A patch of oily side chains edged with acids poses a double problem: a binder has to bury the hydrocarbon while leaving the nearby charges either wet or paired. That is the surface offered by our target, a HEPN domain protein from Bacillota.

The target sequence is: MSFELALWRIEKADTTFEEGEISFENHFYEGAINRFYYASFHAVRSLLATKGLDSPKHKGVISLFNREFVKPGLMSIQSSKTIRRLFDMRAVADYRDFATFTEEQVREARDDVRALIDEAISFLQKEMQKGKMEGTE

We begin with this 69-residue minibinder: QISSVQFAAQQLRAMGGDMDALLRDLERQDDSGTLSPAARSAGISMDDIRKAVRMLRFFHRNRQRKARR

Every structure and every effect on binding here is computed, not measured. The binder lays its fourth helix across the target's helices, with support from its first two. The residues we change are always the binder's, and the partners they touch are the target's.

The first step changes Ser3 to Ala, Phe59 to His and Arg65 to His. Ser3, in a loop, grazes target Glu4. On the fourth helix, Phe59 nestles among Leu7, Ile121, Leu124, Gln125 and Met128, and Arg65 pairs with Asp118. Together these changes greatly weaken predicted binding. No reliable pose emerges, perhaps because histidine is too polar for that oily patch.

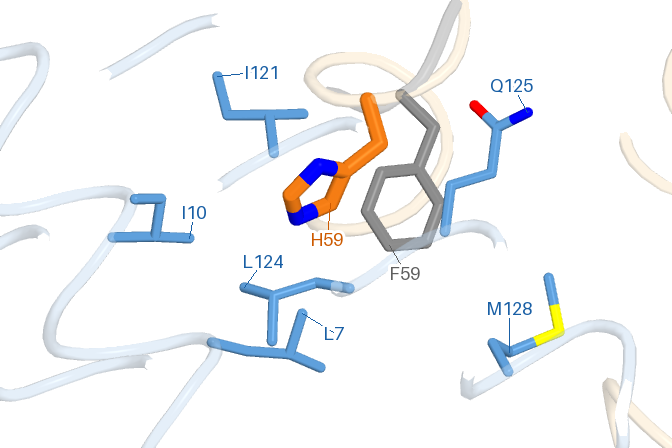
Phe59 to His is overlaid on the earlier pose near target Leu124 and Met128, with the old side chain gray, the new orange and target residues blue. Here and below, any dashes link polar atoms that lie close in one sampled model; only those that persist from model to model count as bonds in the text.

Next, Phe59 to His comes with Arg69 to Asn, removing a terminal charge near target Arg114. Evaluated together, they hurt modelled binding badly, and the binder's placement is uncertain. Suspicion falls on the recurring histidine, though it is never tested alone.

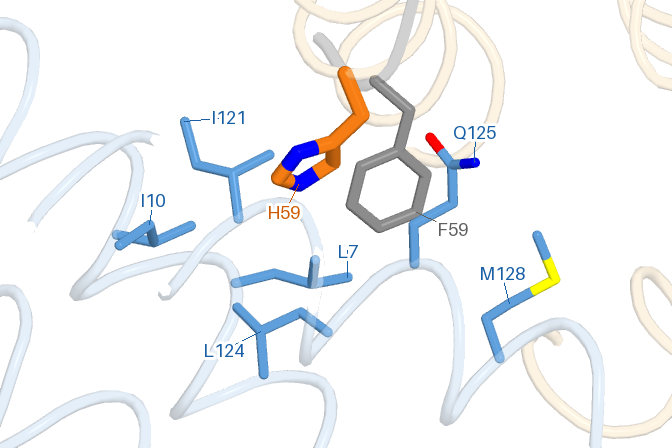
Phe59 to His is overlaid near target Leu7 and Ile121.

Now take Ala9 to Trp and Phe58 to Tyr. Ala9, on the first helix, skims target Met128, Gly131 and Met133; Phe58 rests against Ile10, Glu11, Asp14 and Ile121. The predicted effect is strongly negative. Without a dependable pose, we can only guess at crowding by the indole or an awkwardly buried hydroxyl.

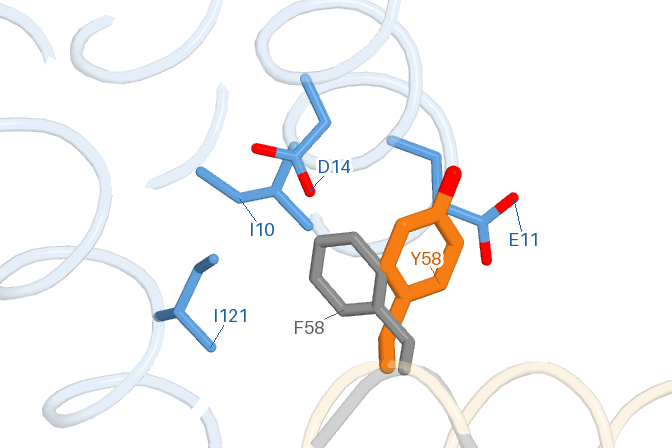
Phe58 to Tyr is overlaid near target Ile10 and Asp14.

We try Leu12 to Phe, Phe58 to Gln and Phe59 to Met, altering both interface rings and a leucine lying against target Met128 and Gln129. There is reason to expect much weaker binding. No clear arrangement is found, plausibly because too much nonpolar cover goes with the rings.

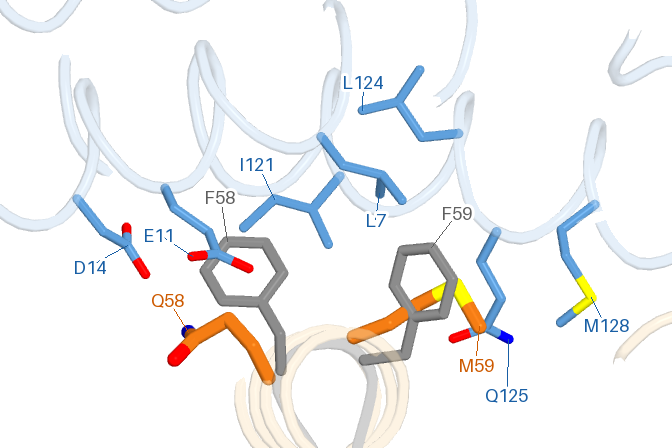
Phe59 to Met and Phe58 to Gln are overlaid near target Ile121 and Met128.

Another step combines Arg13 to Glu, Phe59 to His and Arg65 to Leu. Arg13 only brushes target Gly131, while the others meet the oily patch and Asp118, respectively. This sharply weakens predicted binding and leaves the pose unresolved, again consistent with histidine suiting the patch poorly.

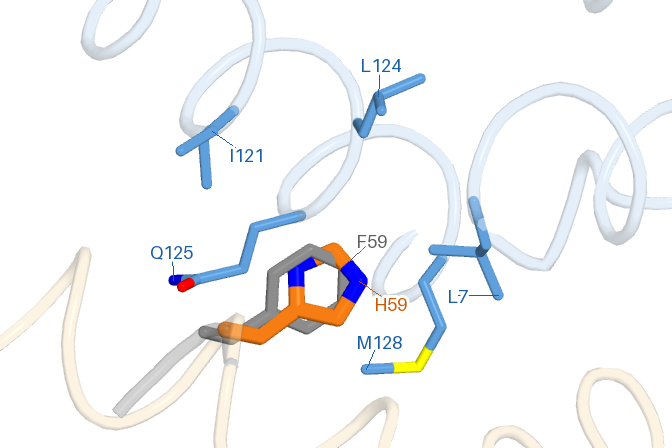
Phe59 to His is overlaid near target Leu124 and Gln125.

Then come Gln6 to Arg, Phe58 to Ser and Arg69 to Glu. Gln6 lightly touches target Met133 and Glu134. The combination hurts computed binding severely, with no trustworthy pose. Serine is probably too small and polar to cover the isoleucines beneath Phe58.

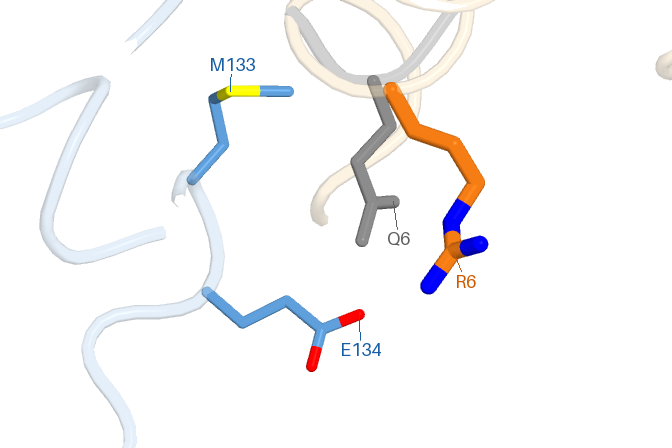
Gln6 to Arg is overlaid near target Met133 and Glu134.

Consider Val5 to Phe with Phe58 to Arg. Val5 sits against target Phe3 and Met133. The modelled effect is heavily negative, and the binder finds no definite position. Arginine might reach the acids beside Phe58, but burying its charge against isoleucines could cost more.

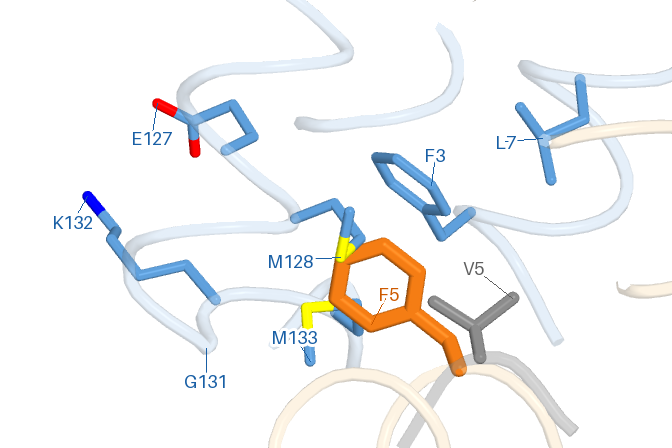
Val5 to Phe is overlaid near target Phe3 and Met133.

At the same contacts we try Val5 to Ile and Phe58 to Lys, adding Arg65 to Pro opposite target Asp118. We can expect far weaker binding. There is no reliable structure to inspect, but a buried charge and a proline within a helix are both plausible liabilities.

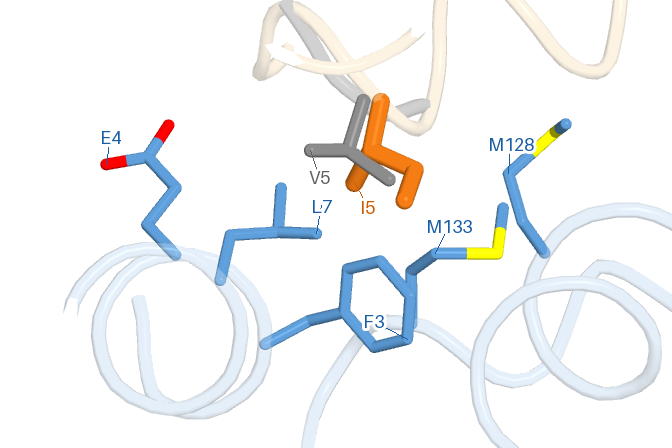
Val5 to Ile is overlaid near target Phe3 and Met128.

Still working from the starting design, we change Leu56 to Ala, Asn62 to Tyr and Arg65 to Lys, all on the fourth helix. Leu56 grazes target Met128, Asn62 leans on Ile121, and Arg65 pairs with Asp118. This weakens predicted binding. Tyr62 keeps Ile121 and hydrogen-bonds to Asp118, and Lys65 pairs with Asp14 and Glu18. But Ala56 disengages and the pose shifts, costing binder Met19 and Arg54 some packing, which may outweigh the new bonds.

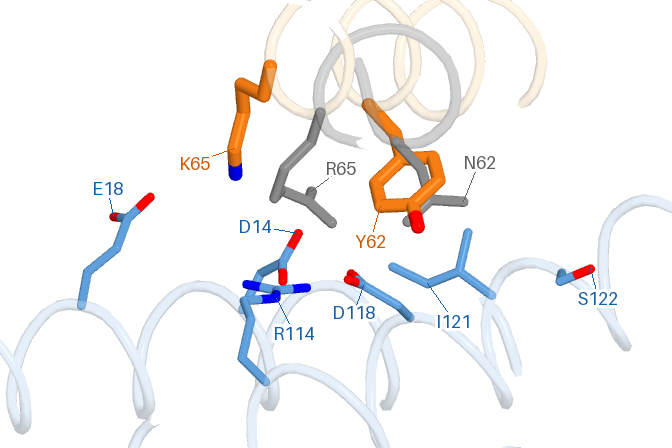
Asn62 to Tyr and Arg65 to Lys appear with target Asp14, Glu18 and Asp118.

Next are Val5 to Leu and Gln6 to Ile, both near target Met133, with Phe58 to Tyr over the isoleucines. They hurt modelled binding greatly and yield no convincing pose. Tyr58 is again a suspect, though its companions cloud the inference.

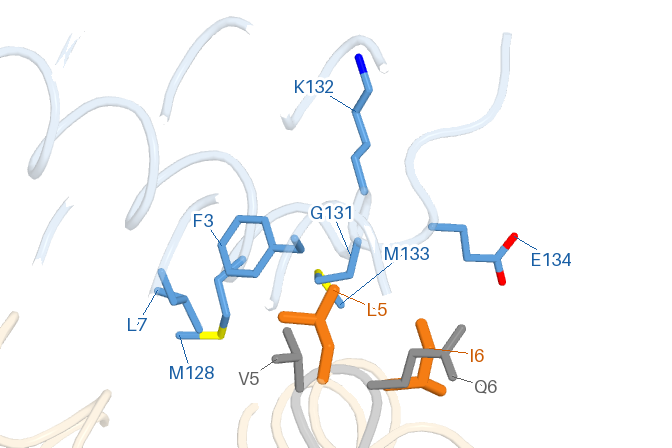
Val5 to Leu and Gln6 to Ile are overlaid near target Phe3 and Met133.

We turn to Met19 to His and Lys66 to Ser. Met19 reaches from the second helix to target Gln125, Met128 and Gln129, while Lys66 hydrogen-bonds to Ser122. The predicted effect is strongly negative, with the pose in doubt. Losing either methionine's flexible packing or lysine's reach could be responsible.

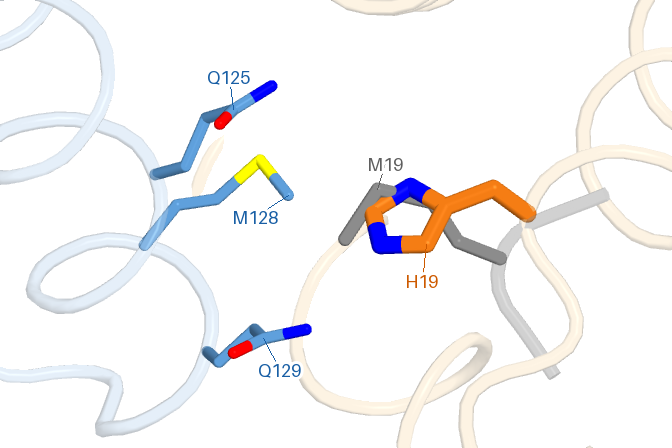
Met19 to His appears with target Gln125, Met128 and Gln129.

Now we pair Phe58 to Ile with Asn62 to Tyr, replacing two residues that share target Ile121. There is reason to expect stronger binding, and this becomes the running best. Ile58 retains Ile10, Glu11 and Ile121, while Tyr62 spreads over Asp118, Ile121 and Ser122, hydrogen-bonding to the serine. The added coverage may explain the gain, although Tyr62 did not bring one in its earlier company. Position 58 can evidently manage without a ring.

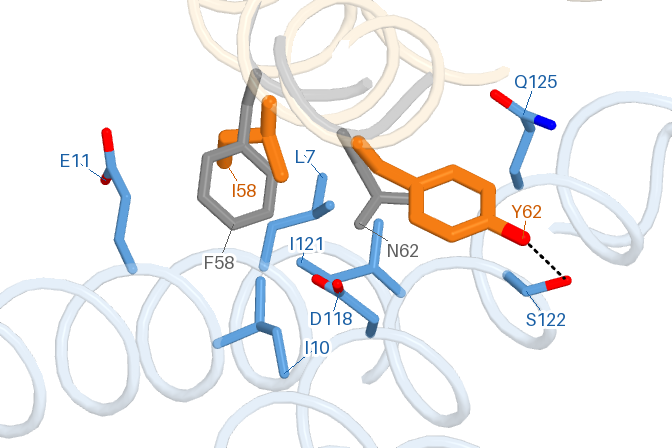
Phe58 to Ile and Asn62 to Tyr appear with target Ile10, Ile121 and Ser122.

From there we change Gln6 to Glu and Arg63 to Gln. Gln6 skims target Met133, and Arg63 hydrogen-bonds to Gln125. The pair weakens predicted binding. Glu6 has no lasting partner and Gln63 keeps the bond, so the cost may be indirect: binder Met19 leaves Met128 and Gln129, and Tyr62 loses its bond to Ser122.

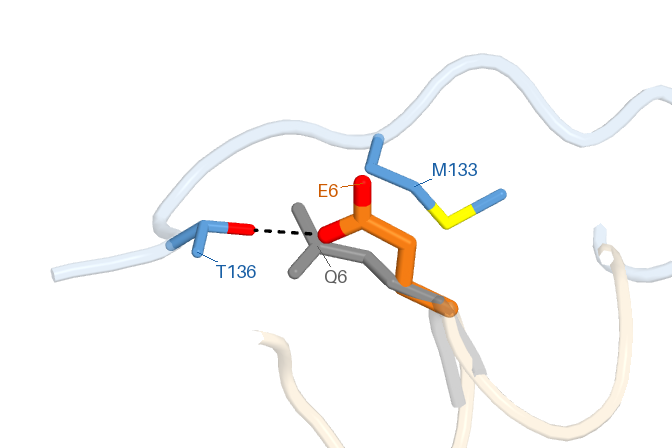
Gln6 to Glu appears with target Met133 and Thr136.

Gln6 to Glu returns with Ile58 to Phe and Tyr62 to Trp, again replacing both neighbours over target Ile121. These help modelled binding, and all three carry forward. Phe58 keeps isoleucine's partners, and Glu6 merely brushes Gly131. Trp62 covers the same residues as tyrosine but hydrogen-bonds to Asp118, while binder Arg65 trades that acid for Asp14. The indole, a broad face with a hydrogen-bond donor, seems well suited to this border between oil and charge, though its contribution is not isolated.

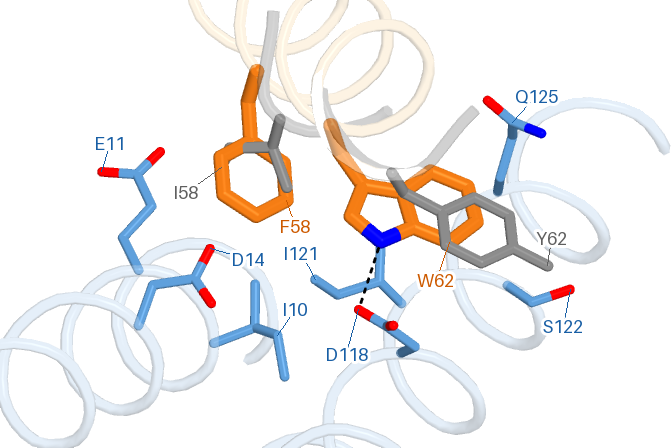
Tyr62 to Trp and Ile58 to Phe appear with target Ile10, Asp118 and Ile121.

We next try Lys51 to Leu and Phe58 to Leu. Lys51, earlier in the fourth helix, forms a salt bridge with target Glu4; Phe58 covers Ile10, Glu11 and Ile121. The computed effect is strongly negative. Leu51 meets Glu4 and Leu7, but Leu58 loses Glu11, binder Trp62 shifts its bond to Asp118's backbone, and binder Arg63 loses its bond to Gln125. Shape apparently matters as well as oiliness.

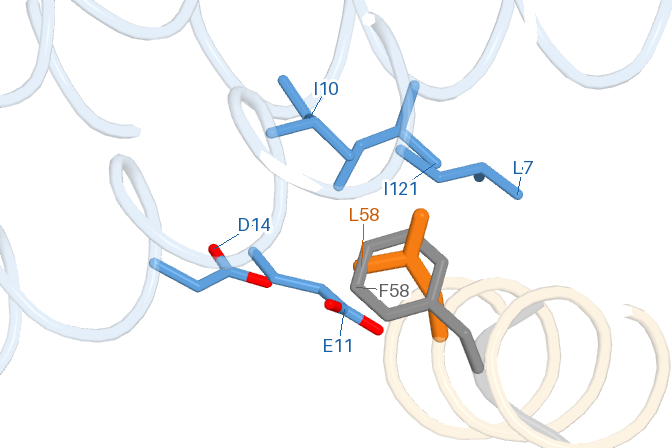
Phe58 to Leu appears with target Ile10, Glu11 and Ile121.

Take Met19 to Thr, Lys51 to Arg and Arg69 to Tyr. In the running best, Met19 touches target Gln125 and Met128, and Lys51 and Arg69 pair with Glu4 and Asp118, respectively. We should expect much weaker binding. Thr19 and Tyr69 hold no stable contacts, and Arg51 simply rests against Glu4. Lost packing and salt bridges probably add up.

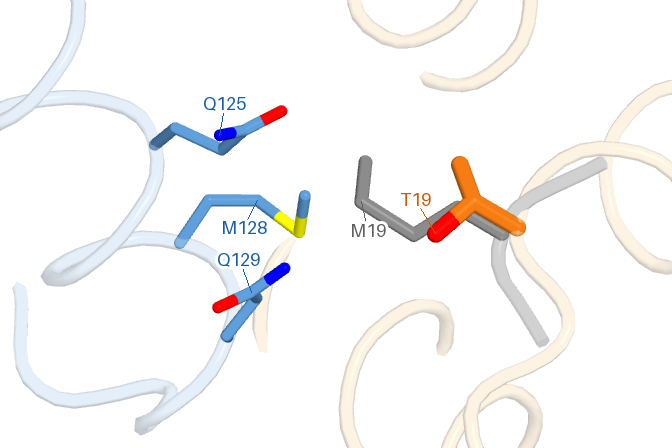
Met19 to Thr appears with target Gln125, Met128 and Gln129.

Then we change Glu6 to Gln, Lys51 to Phe and Trp62 to His, at residues meeting target Gly131, Glu4 and the Asp118 region, respectively. This greatly weakens predicted binding. Gln6 reaches Met133, Phe51 meets Phe3, Glu4 and Leu7, and His62 bonds to Ser122. These contacts do not readily explain the drop, though losing the broad indole and its bond to Asp118 may matter.

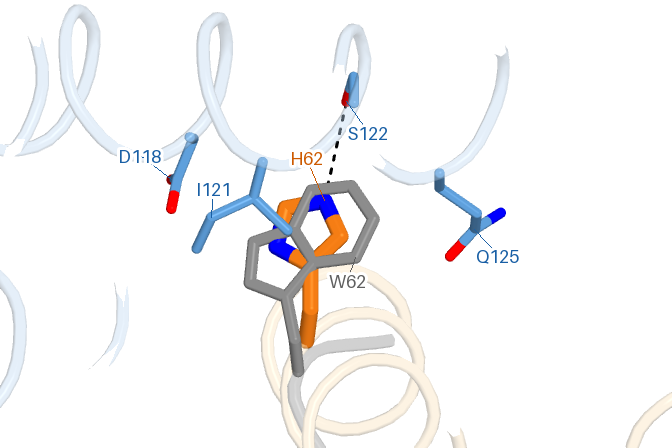
Trp62 to His appears with target Asp118, Ile121 and Ser122.

Now combine Ser4 to Ile, Lys51 to Phe and Arg54 to Tyr. Ser4 has no regular partner, while Lys51 and Arg54 form salt bridges with target Glu4 and Glu11. The changes help computed binding and are kept. Ile4 stays unengaged, but Phe51 lies against Glu4 and Leu7, and Tyr54 against Leu7 and Glu11, hydrogen-bonding to that acid. Binder Phe58 also gains Leu7, and Phe59 gains Phe3. Enclosing Leu7 while still giving Glu11 a partner plausibly repays the lost salt bridges.

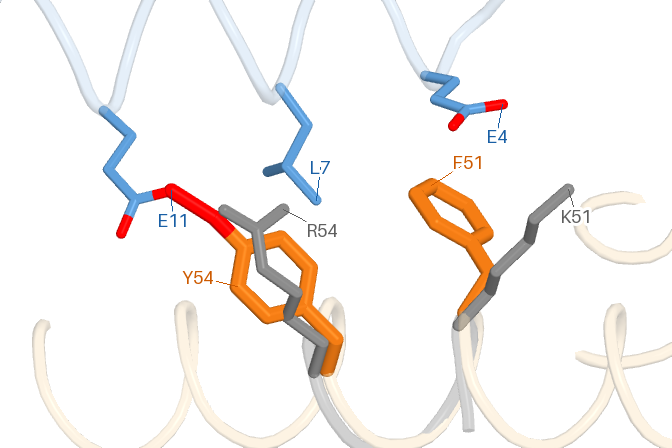
Lys51 to Phe and Arg54 to Tyr appear with target Glu4, Leu7 and Glu11.

That design is the best overall, predicted to bind far better than the start. It carries Ser4 to Ile, Gln6 to Glu, Lys51 to Phe, Arg54 to Tyr and Asn62 to Trp.

Its sequence is: QISIVEFAAQQLRAMGGDMDALLRDLERQDDSGTLSPAARSAGISMDDIRFAVYMLRFFHRWRQRKARR

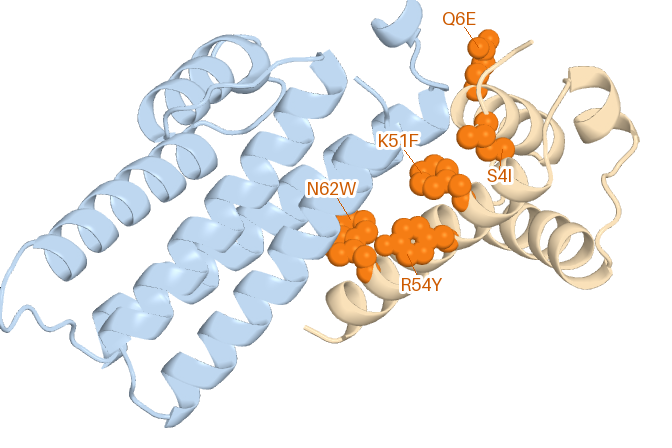
The final complex shows the target in pale blue and the binder in pale orange, with changed side chains as orange spheres.

So what does this target want? The predictions favor a helix with a largely aromatic face. At its centre, binder Met55, Phe58 and Phe59 cover target Leu7, Ile10, Ile121, Leu124 and Met128, with isoleucine a workable alternative at 58. Toward the acidic edges, they favor rings that also donate hydrogen bonds: Tyr54 to target Glu11 and Trp62 to Asp118. Phe51 extends that face, at least in their company. Around it, binder Val5 and Met19 supply nonpolar support, Arg63 bonds to Gln125, and Arg65 and Arg69 pair with target acids.

The predictions disfavor designs with polar or charged residues at 58, even tyrosine, with histidine at 59 or 62, or with histidine or threonine replacing Met19. Leucine at 58 also fares poorly. Because changes always come in groups, these preferences remain inferences, but they point the same way: cover the oily centre closely, and keep polar groups at its rim.